The starting design was a nanobody set against peptide-methionine (R)-S-oxide reductase from Rhabditida, with all three binding loops touching the target.

Target sequence: MKVLPPETYEVARNSGTEPAFSGAFDKFFEKGRYMCLCCGAELFNSDSKYWSGCGWPAFSKSIDNDLNIVRVPDNSHGMKRVEVKCKNCNAHLGHVFDDGPKETGERYCINSVCMAFEKAE

Starting nanobody: QVQLQESGGGLVQAGGSLRLSCAASGGSFGLPTMAWFRQAPGKAREFAAGIFTAKSRTDYEDSVKGRFTISRDNAKNTMYLQMNSLKPEDTAVYYCAANYVFDRRSWRREESYDYWGKGTQVTVSS

Predicted complex (target, then binder):
Amino acid sequence: MKVLPPETYEVARNSGTEPAFSGAFDKFFEKGRYMCLCCGAELFNSDSKYWSGCGWPAFSKSIDNDLNIVRVPDNSHGMKRVEVKCKNCNAHLGHVFDDGPKETGERYCINSVCMAFEKAE
Amino acid sequence: QVQLQESGGGLVQAGGSLRLSCAASGGSFGLPTMAWFRQAPGKAREFAAGIFTAKSRTDYEDSVKGRFTISRDNAKNTMYLQMNSLKPEDTAVYYCAANYVFDRRSWRREESYDYWGKGTQVTVSS
């Protein structure tokens, strides 16, 4: 059972109602932490955020090697992708790809509408 | 694109209660940082209460602590302000404000909020 509000869940499930380059965190690089909008589980540090040019927020790694992230194979839309979901509340976050920066080789591509941000001191 | 709509204002006797609502709409779903500001006649607009929904963190201006309770219904994308034990000095236009970014050092400042409602009048009579 999803603990997310119905509206939030429907938007996330409908594959990025957020157009490319339009999300609140797409061109956003303030220092702080990204967390699941619905449950507050910490997901990414701003230090891992980078400009990938893909049109959505991109991170090279998660907090503590997917402490709060679960990976699920996703063959939808004729593509072989890996979905990432919040481990605590099962909310859809986005996908992870193997074309990321050299340090990790990974790119987490995450919908802005799935995250809240707390600015660092 | 984001629209905030306040409701629930009105006239109430001192000691009474009101509940304000702020419904958010307009494309993107709820903004995680929301607040109520108020502007008394002839005064600057000031912070009354704030909420950061991802961590259920709240904050209150000292004169309303214990009397006002801010809350949010994520399913309805609506923030509330329960105002109890109202005093004449609570008379003001109450504004709903919101932002995507939470900064605990500055969330009492109106400059931290990009989205604003048009306000709802609260009048507390003696």

Numbering is sequential along each chain, not by an antibody scheme. In CDR1, Phe29 and Pro32 rested on the target's Val113, Leu37 and Ala116. CDR2 covered the target's Met35, with salt bridges to Glu42 and Glu118, while CDR3 ran along the target strand from Phe117 to Lys119. All structures were models, and every effect on binding was predicted from them rather than measured.

## Design 1: Phe29 and Phe102

The nanobody received isoleucine in place of Phe29, which lay against the target's Val113, and valine in place of Phe102, which packed against its Glu118 and paired backbones with Phe117 and Lys119. This sequence was predicted to bind far more loosely than the start. No reliable pose emerged. Both replacements are smaller and branch near the backbone, which may have spoiled the fit.

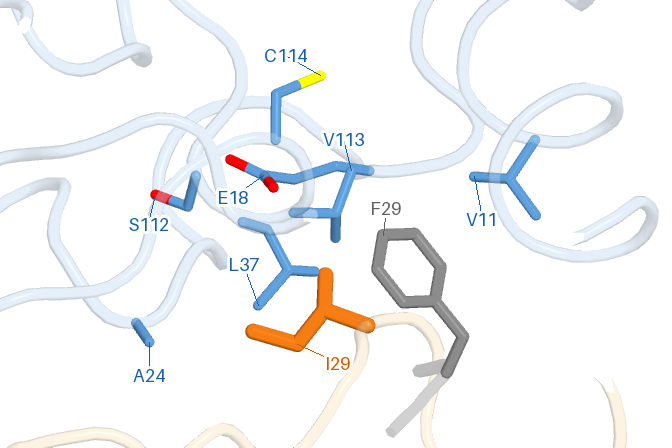
Isoleucine in place of Phe29, overlaid on the earlier pose near the target's Leu37 and Val113 (old side chain gray, new orange, target residues blue). Here and below, any dashes link polar atoms that lie close in one sampled model; the description keeps to bonds found in a majority of the models.

## Design 2: Lys55 and Val101

Glutamate in place of Lys55 altered the salt-bridge partner of the target's Glu42, and glutamine in place of Val101 altered a contact with its Phe28 and Phe117. The predicted consequence was a large loss against the start. The binder found no dependable placement, perhaps because acid now faced acid and a polar amide faced aromatic rings.

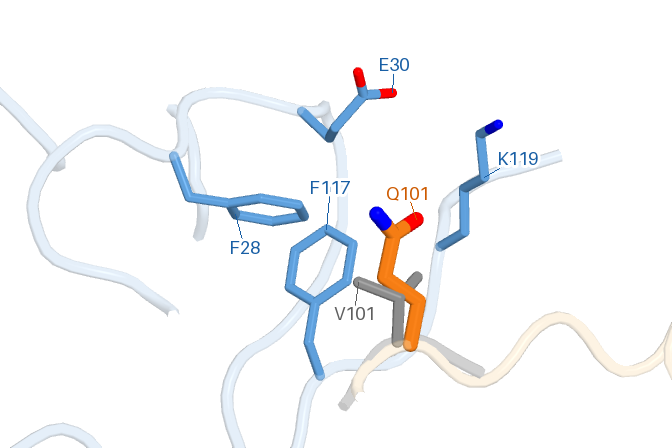
Glutamine in place of Val101, with the target's Phe28 and Phe117.

## Design 3: Phe29 and Ala54

Serine came in place of Phe29, beside the target's Val113, and proline in place of Ala54, which touched its Met35 and made a backbone hydrogen bond to Gly40. The variant was expected to bind more tightly than the start, and became the best design so far. Ser29 still reached Val113. Pro54 gave up the hydrogen bond but spread across the target's Met35, Leu37 and Ala116, so its nonpolar ring plausibly suited this patch, though either mutation could have helped.

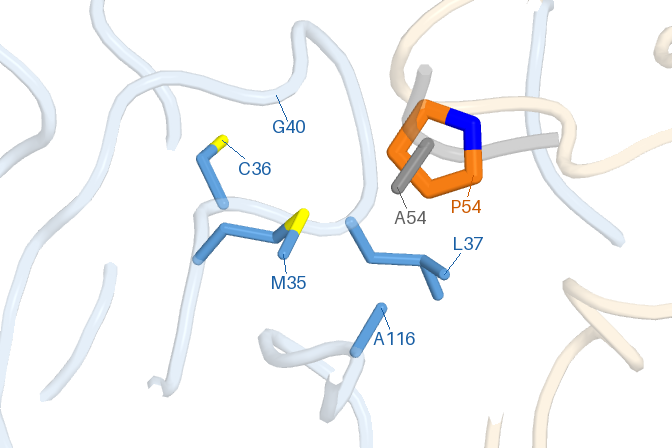
Proline in place of Ala54, with the target's Met35, Leu37 and Ala116.

## Design 4: Lys55 and Tyr100

Next came isoleucine in place of Lys55, which contacted the target's Met35, Gly40 and Glu42, and phenylalanine in place of Tyr100, which grazed its Phe25 and Phe117. Predicted affinity stayed about where it was, and design 3 was kept. Phe100 settled against the target's Ala24, Phe25 and Phe28, possibly offsetting the loss of the salt bridges from Lys55 and Arg57.

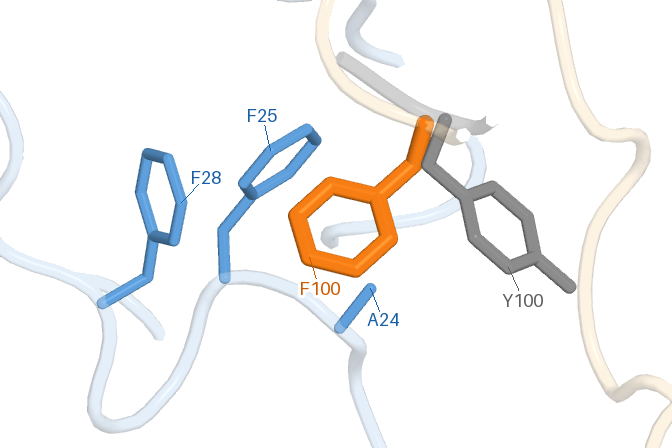
Phenylalanine in place of Tyr100, with the target's Ala24, Phe25 and Phe28.

## Design 5: Pro54 and Lys55

Arginine in place of Pro54 and tyrosine in place of Lys55 changed the CDR2 residues covering the target's Met35 and its surroundings. Against design 3, the computed outcome was strongly negative. No credible pose was found. A long, charged arginine may have been hard to accommodate on the nonpolar patch, and tyrosine could not keep the salt bridge.

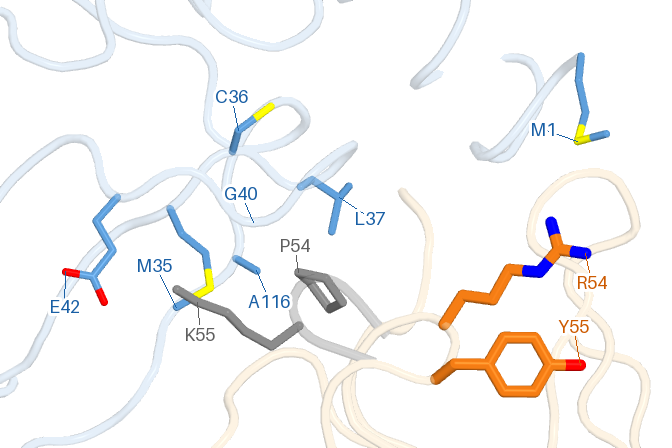
Arginine in place of Pro54 and tyrosine in place of Lys55, overlaid on the earlier pose near the target's Met35, Leu37 and Glu42.

## Design 6: Phe52 and Arg57

This design had tyrosine in place of Phe52, which lay on the target's Met35 and Ala116, and serine in place of Arg57, the partner of its Glu118. The sequence was predicted to bind more loosely than design 3. Ser57 made no lasting contact, while Tyr52 hydrogen-bonded to Glu118 and Lys55 switched its salt bridge there. Positions 52, 54 and 55 all left the target's Met35, a likely cost.

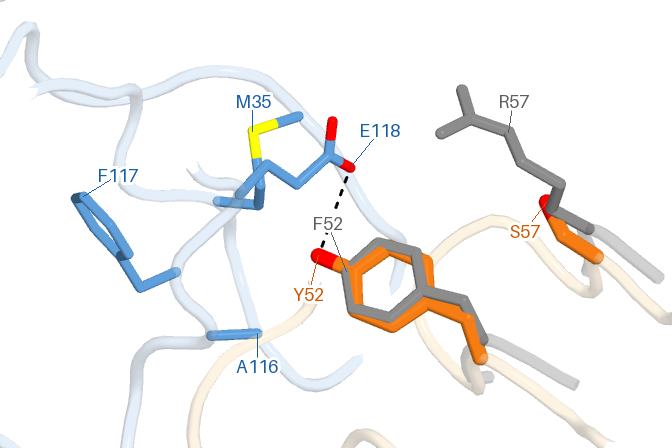
Tyrosine in place of Phe52 and serine in place of Arg57, with the target's Met35, Ala116 and Glu118.

## Design 7: Tyr100 and Arg105

CDR3 took glutamate in place of Tyr100, near the target's Phe25, and methionine in place of Arg105, which touched its terminal Glu121 and hydrogen-bonded to the Ala120 backbone. The modelled consequence was a large loss against design 3. The pose was uncertain. Placing an acid by aromatic rings and removing a positive charge from the acidic terminus could both have hurt.

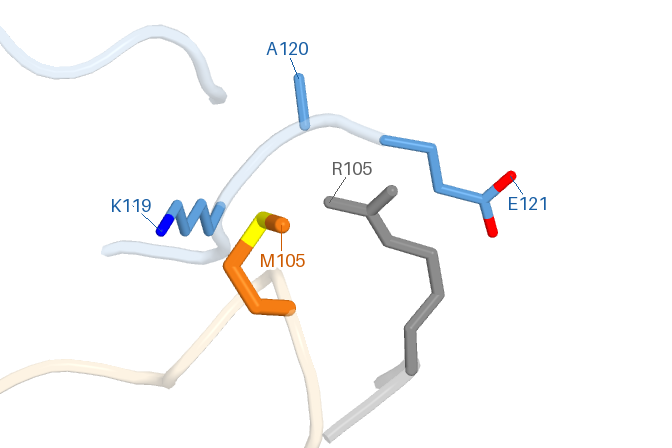
Methionine in place of Arg105, overlaid on the earlier pose near the target's Ala120 and Glu121.

## Design 8: Ser28 and Phe102

Arginine went in place of Ser28, which brushed the target's Glu7 and Val113, and tryptophan in place of Phe102, on its Glu118. The variant was expected to bind about as well as design 3, which remained the best design so far. Arg28 reached the target's Ser22, and Arg57 lost its salt bridge. Trp102 kept phenylalanine's contacts, suggesting room for a larger ring.

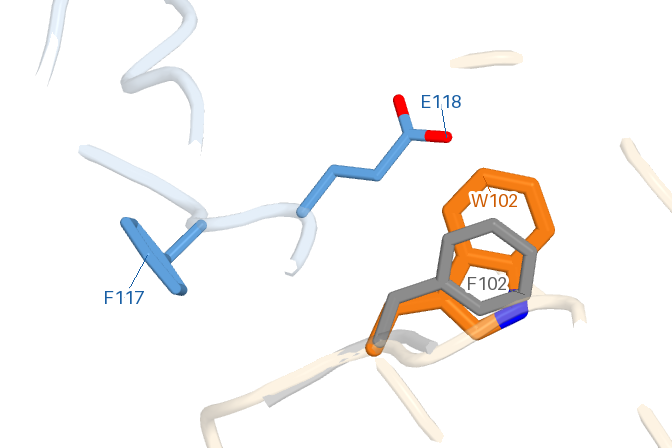
Tryptophan in place of Phe102, with the target's Phe117 and Glu118.

## Design 9: Ser29 and Arg105

Phenylalanine returned in place of Ser29, by the target's Val113, with serine in place of Arg105, by its Glu121. Predicted affinity fell below that of design 3. The pose shifted, with Phe29 meeting the target's Leu37 as well as Val113 and Ser105 scarcely reaching Glu121. The ring may have displaced the binder, or the short serine may have loosened its hold on the terminus.

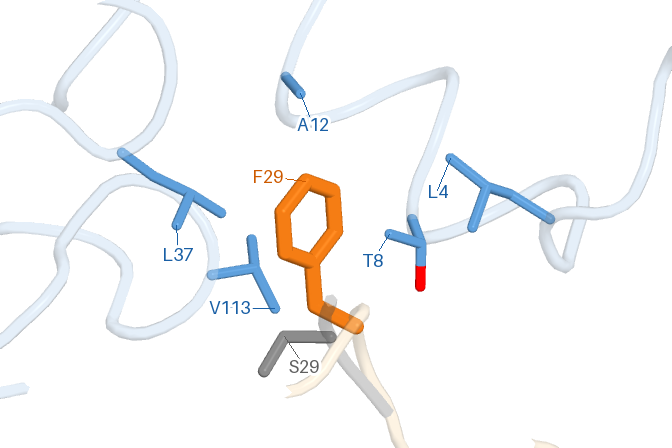
Phenylalanine in place of Ser29, with the target's Leu37 and Val113.

## Design 10: Ser28 and Phe102

Lysine in place of Ser28, lightly touching the target's Glu7 and Val113, accompanied glutamate in place of Phe102, on its Glu118. Compared with design 3, the computed outcome was negative. Lys28 made only glancing contacts. Glu102 preserved the backbone pairing but brought its charge close to Glu118, making repulsion a likely explanation.

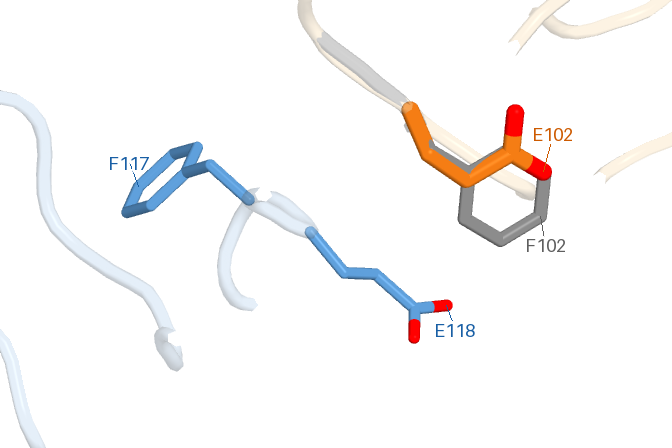
Glutamate in place of Phe102, with the target's Phe117 and Glu118.

## Design 11: Pro54 and Arg105

Glycine was put in place of Pro54, over the target's Met35, Leu37 and Ala116, and tyrosine in place of Arg105, at its terminus. The sequence was predicted to bind far more loosely than design 3. The model gave no trustworthy pose. Glycine offers no side chain to the patch and makes a loop more flexible, which may have compounded the loss of arginine.

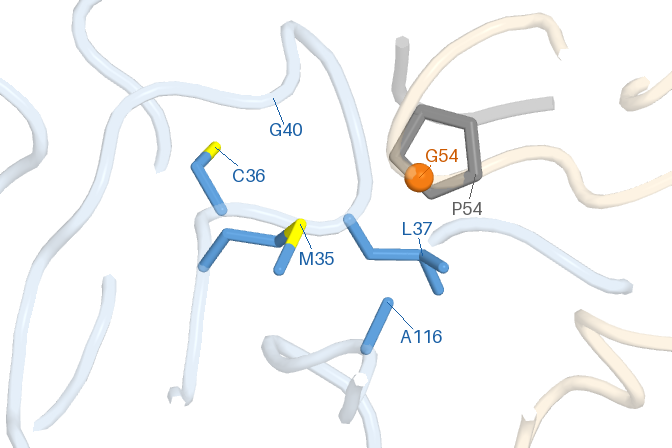
Glycine in place of Pro54, with the target's Met35, Leu37 and Ala116.

## Design 12: Pro32 and Phe102

Asparagine in place of Pro32, which touched the target's Ala116, was paired with tryptophan in place of Phe102, on its Glu118. The predicted consequence was a large loss against design 3. Both positions kept their contacts, but Ser29 left the target's Val113, and Lys55 left its Met35 and Glu42. Since design 8 had tolerated Trp102, Asn32 was the likelier cause, perhaps by unsettling the neighboring loops.

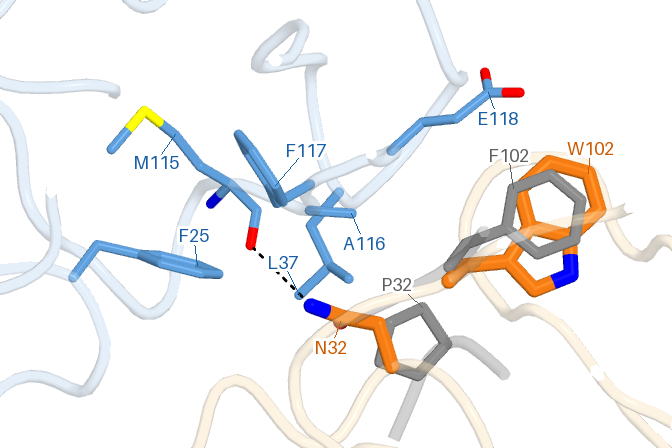
Asparagine in place of Pro32 and tryptophan in place of Phe102, with the target's Ala116, Phe117 and Glu118.

## Design 13: Val101 and Arg105

The mutations were alanine in place of Val101, against the target's Phe28 and Phe117, and tyrosine in place of Arg105, against its Ala120 and Glu121. The variant was expected to bind less tightly than design 3. Ala101 no longer reached Phe117, and Tyr105 lacked arginine's hydrogen bond. These losses apparently outweighed a new salt bridge from Asp103 to the target's Lys119.

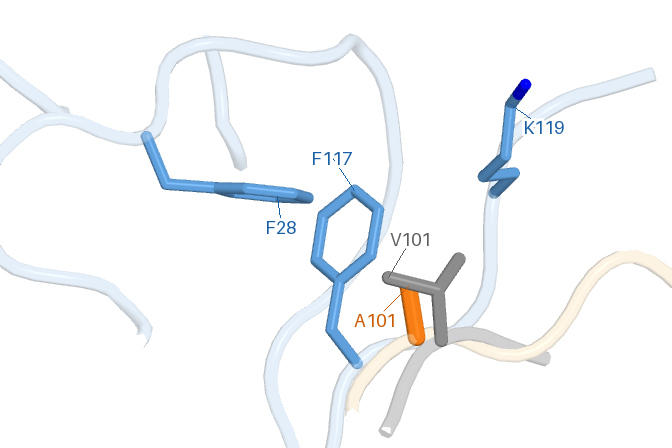
Alanine in place of Val101, with the target's Phe28 and Phe117.

## Design 14: Ser28 and Gly30

CDR1 received glutamine in place of Ser28, which skimmed the target's Glu7 and Val113, and asparagine in place of Gly30, which skimmed its Pro5, Thr8 and Leu37. Predicted affinity rose over design 3, making this the best design so far. Gln28 took over the Val113 contact from Ser29. Asn30 packed against the target's Pro5 and Leu37 and hydrogen-bonded to its Thr8 and Val113 backbone. Together, the amides probably anchored a lightly attached stretch of loop.

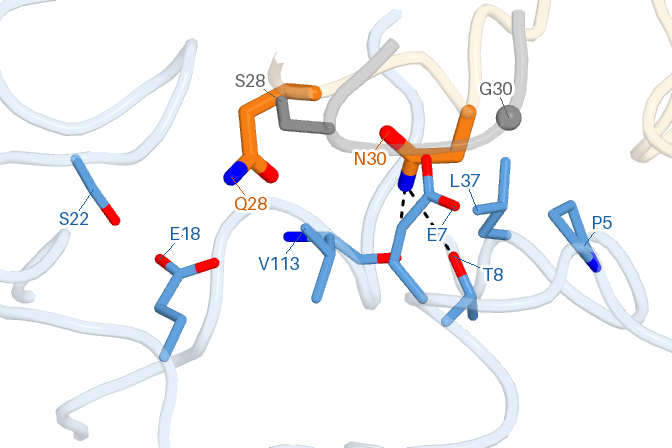
Glutamine in place of Ser28 and asparagine in place of Gly30, with the target's Pro5, Thr8, Leu37 and Val113.

## Design 15: Pro32 and Ser112

Serine came in place of Pro32, which rested on the target's Leu37 and Ala116, and glycine in place of the binder's Ser112, a CDR3 residue without steady target contact. Against design 14, the computed outcome was positive, and both mutations were carried forward. Their own contacts did not explain it, since Ser32 touched only lightly and Gly112 remained unengaged. Although Lys55 lost contacts, Ser29 gained the target's Pro5, Glu7 and Thr8, suggesting that a freer CDR1 had settled against this helix.

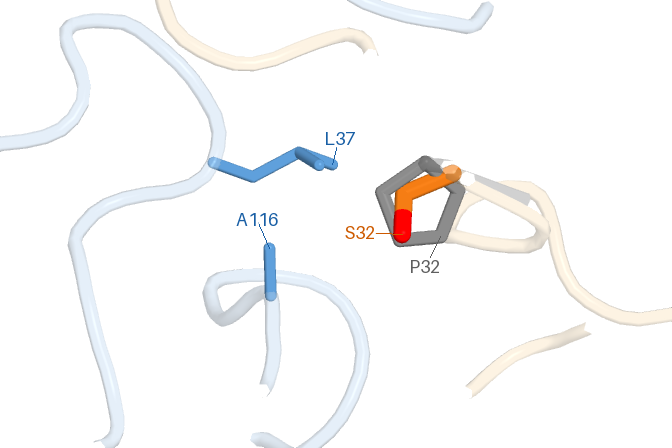
Serine in place of Pro32, with the target's Leu37 and Ala116.

## Design 16: Gln28 and Asp103

Methionine went in place of Gln28, which hydrogen-bonded to the target's Ser22 and Ala24 backbone, and tryptophan in place of Asp103, on its Lys119. The sequence was predicted to bind about as tightly as design 15, which was kept. Met28 packed against the target's Ser22 and Val113, and Trp103 against Lys119. Nonpolar contact may have compensated for the lost hydrogen bonds and for Ser29 leaving the target's Pro5 and Glu7.

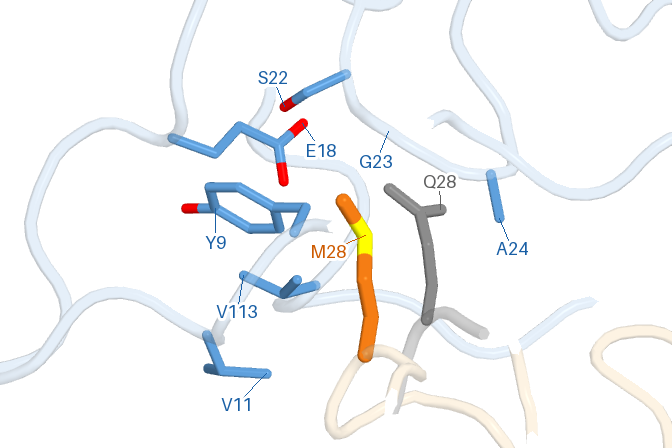
Methionine in place of Gln28, with the target's Ser22, Ala24 and Val113.

## What the target wants from a binder

Design 15 was the best overall, with a confidently modelled interface and far tighter predicted binding than the start. It carried the mutations Gln28, Ser29, Asn30, Ser32, Pro54 and Gly112.

Final nanobody: QVQLQESGGGLVQAGGSLRLSCAASGGQSNLSTMAWFRQAPGKAREFAAGIFTPKSRTDYEDSVKGRFTISRDNAKNTMYLQMNSLKPEDTAVYYCAANYVFDRRSWRREEGYDYWGKGTQVTVSS

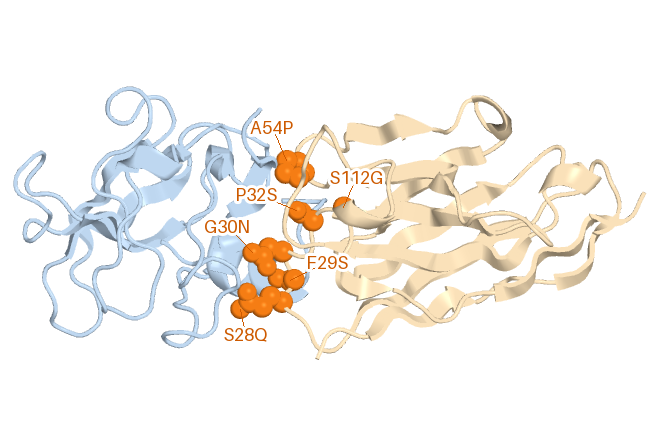
The final complex, with the target pale blue, the binder pale orange and side chains differing from the start as orange spheres.

Because mutations came in pairs, preferences at single positions remain inferences. In CDR1, the predictions favored polar side chains able to form hydrogen bonds: Gln28 to the target's Ser22 and Ala24, Ser29 to its Glu7 and Thr8, and Asn30 to its backbone at Ser112 and Met115. Serine fared better than asparagine at position 32. The framework's Asn74 added contact with the target's Val3 to Pro5.

At the center, the predictions favored nonpolar cover, with Phe52 and Pro54 over the target's Met35 and Ala116, and Val101 against its Phe28 and Phe117. Position 102 paired backbones with the target strand and accepted phenylalanine or tryptophan. Arginines at 57, 104 and 105 complemented the target's acidic Glu118 and Glu121, although the Arg57 salt bridge appeared dispensable.

The predictions argued against acids at binder positions 55, 100 and 102, glycine or arginine at 54, and a smaller or polar residue at 101. Every design that replaced Arg105 was also predicted to bind more weakly.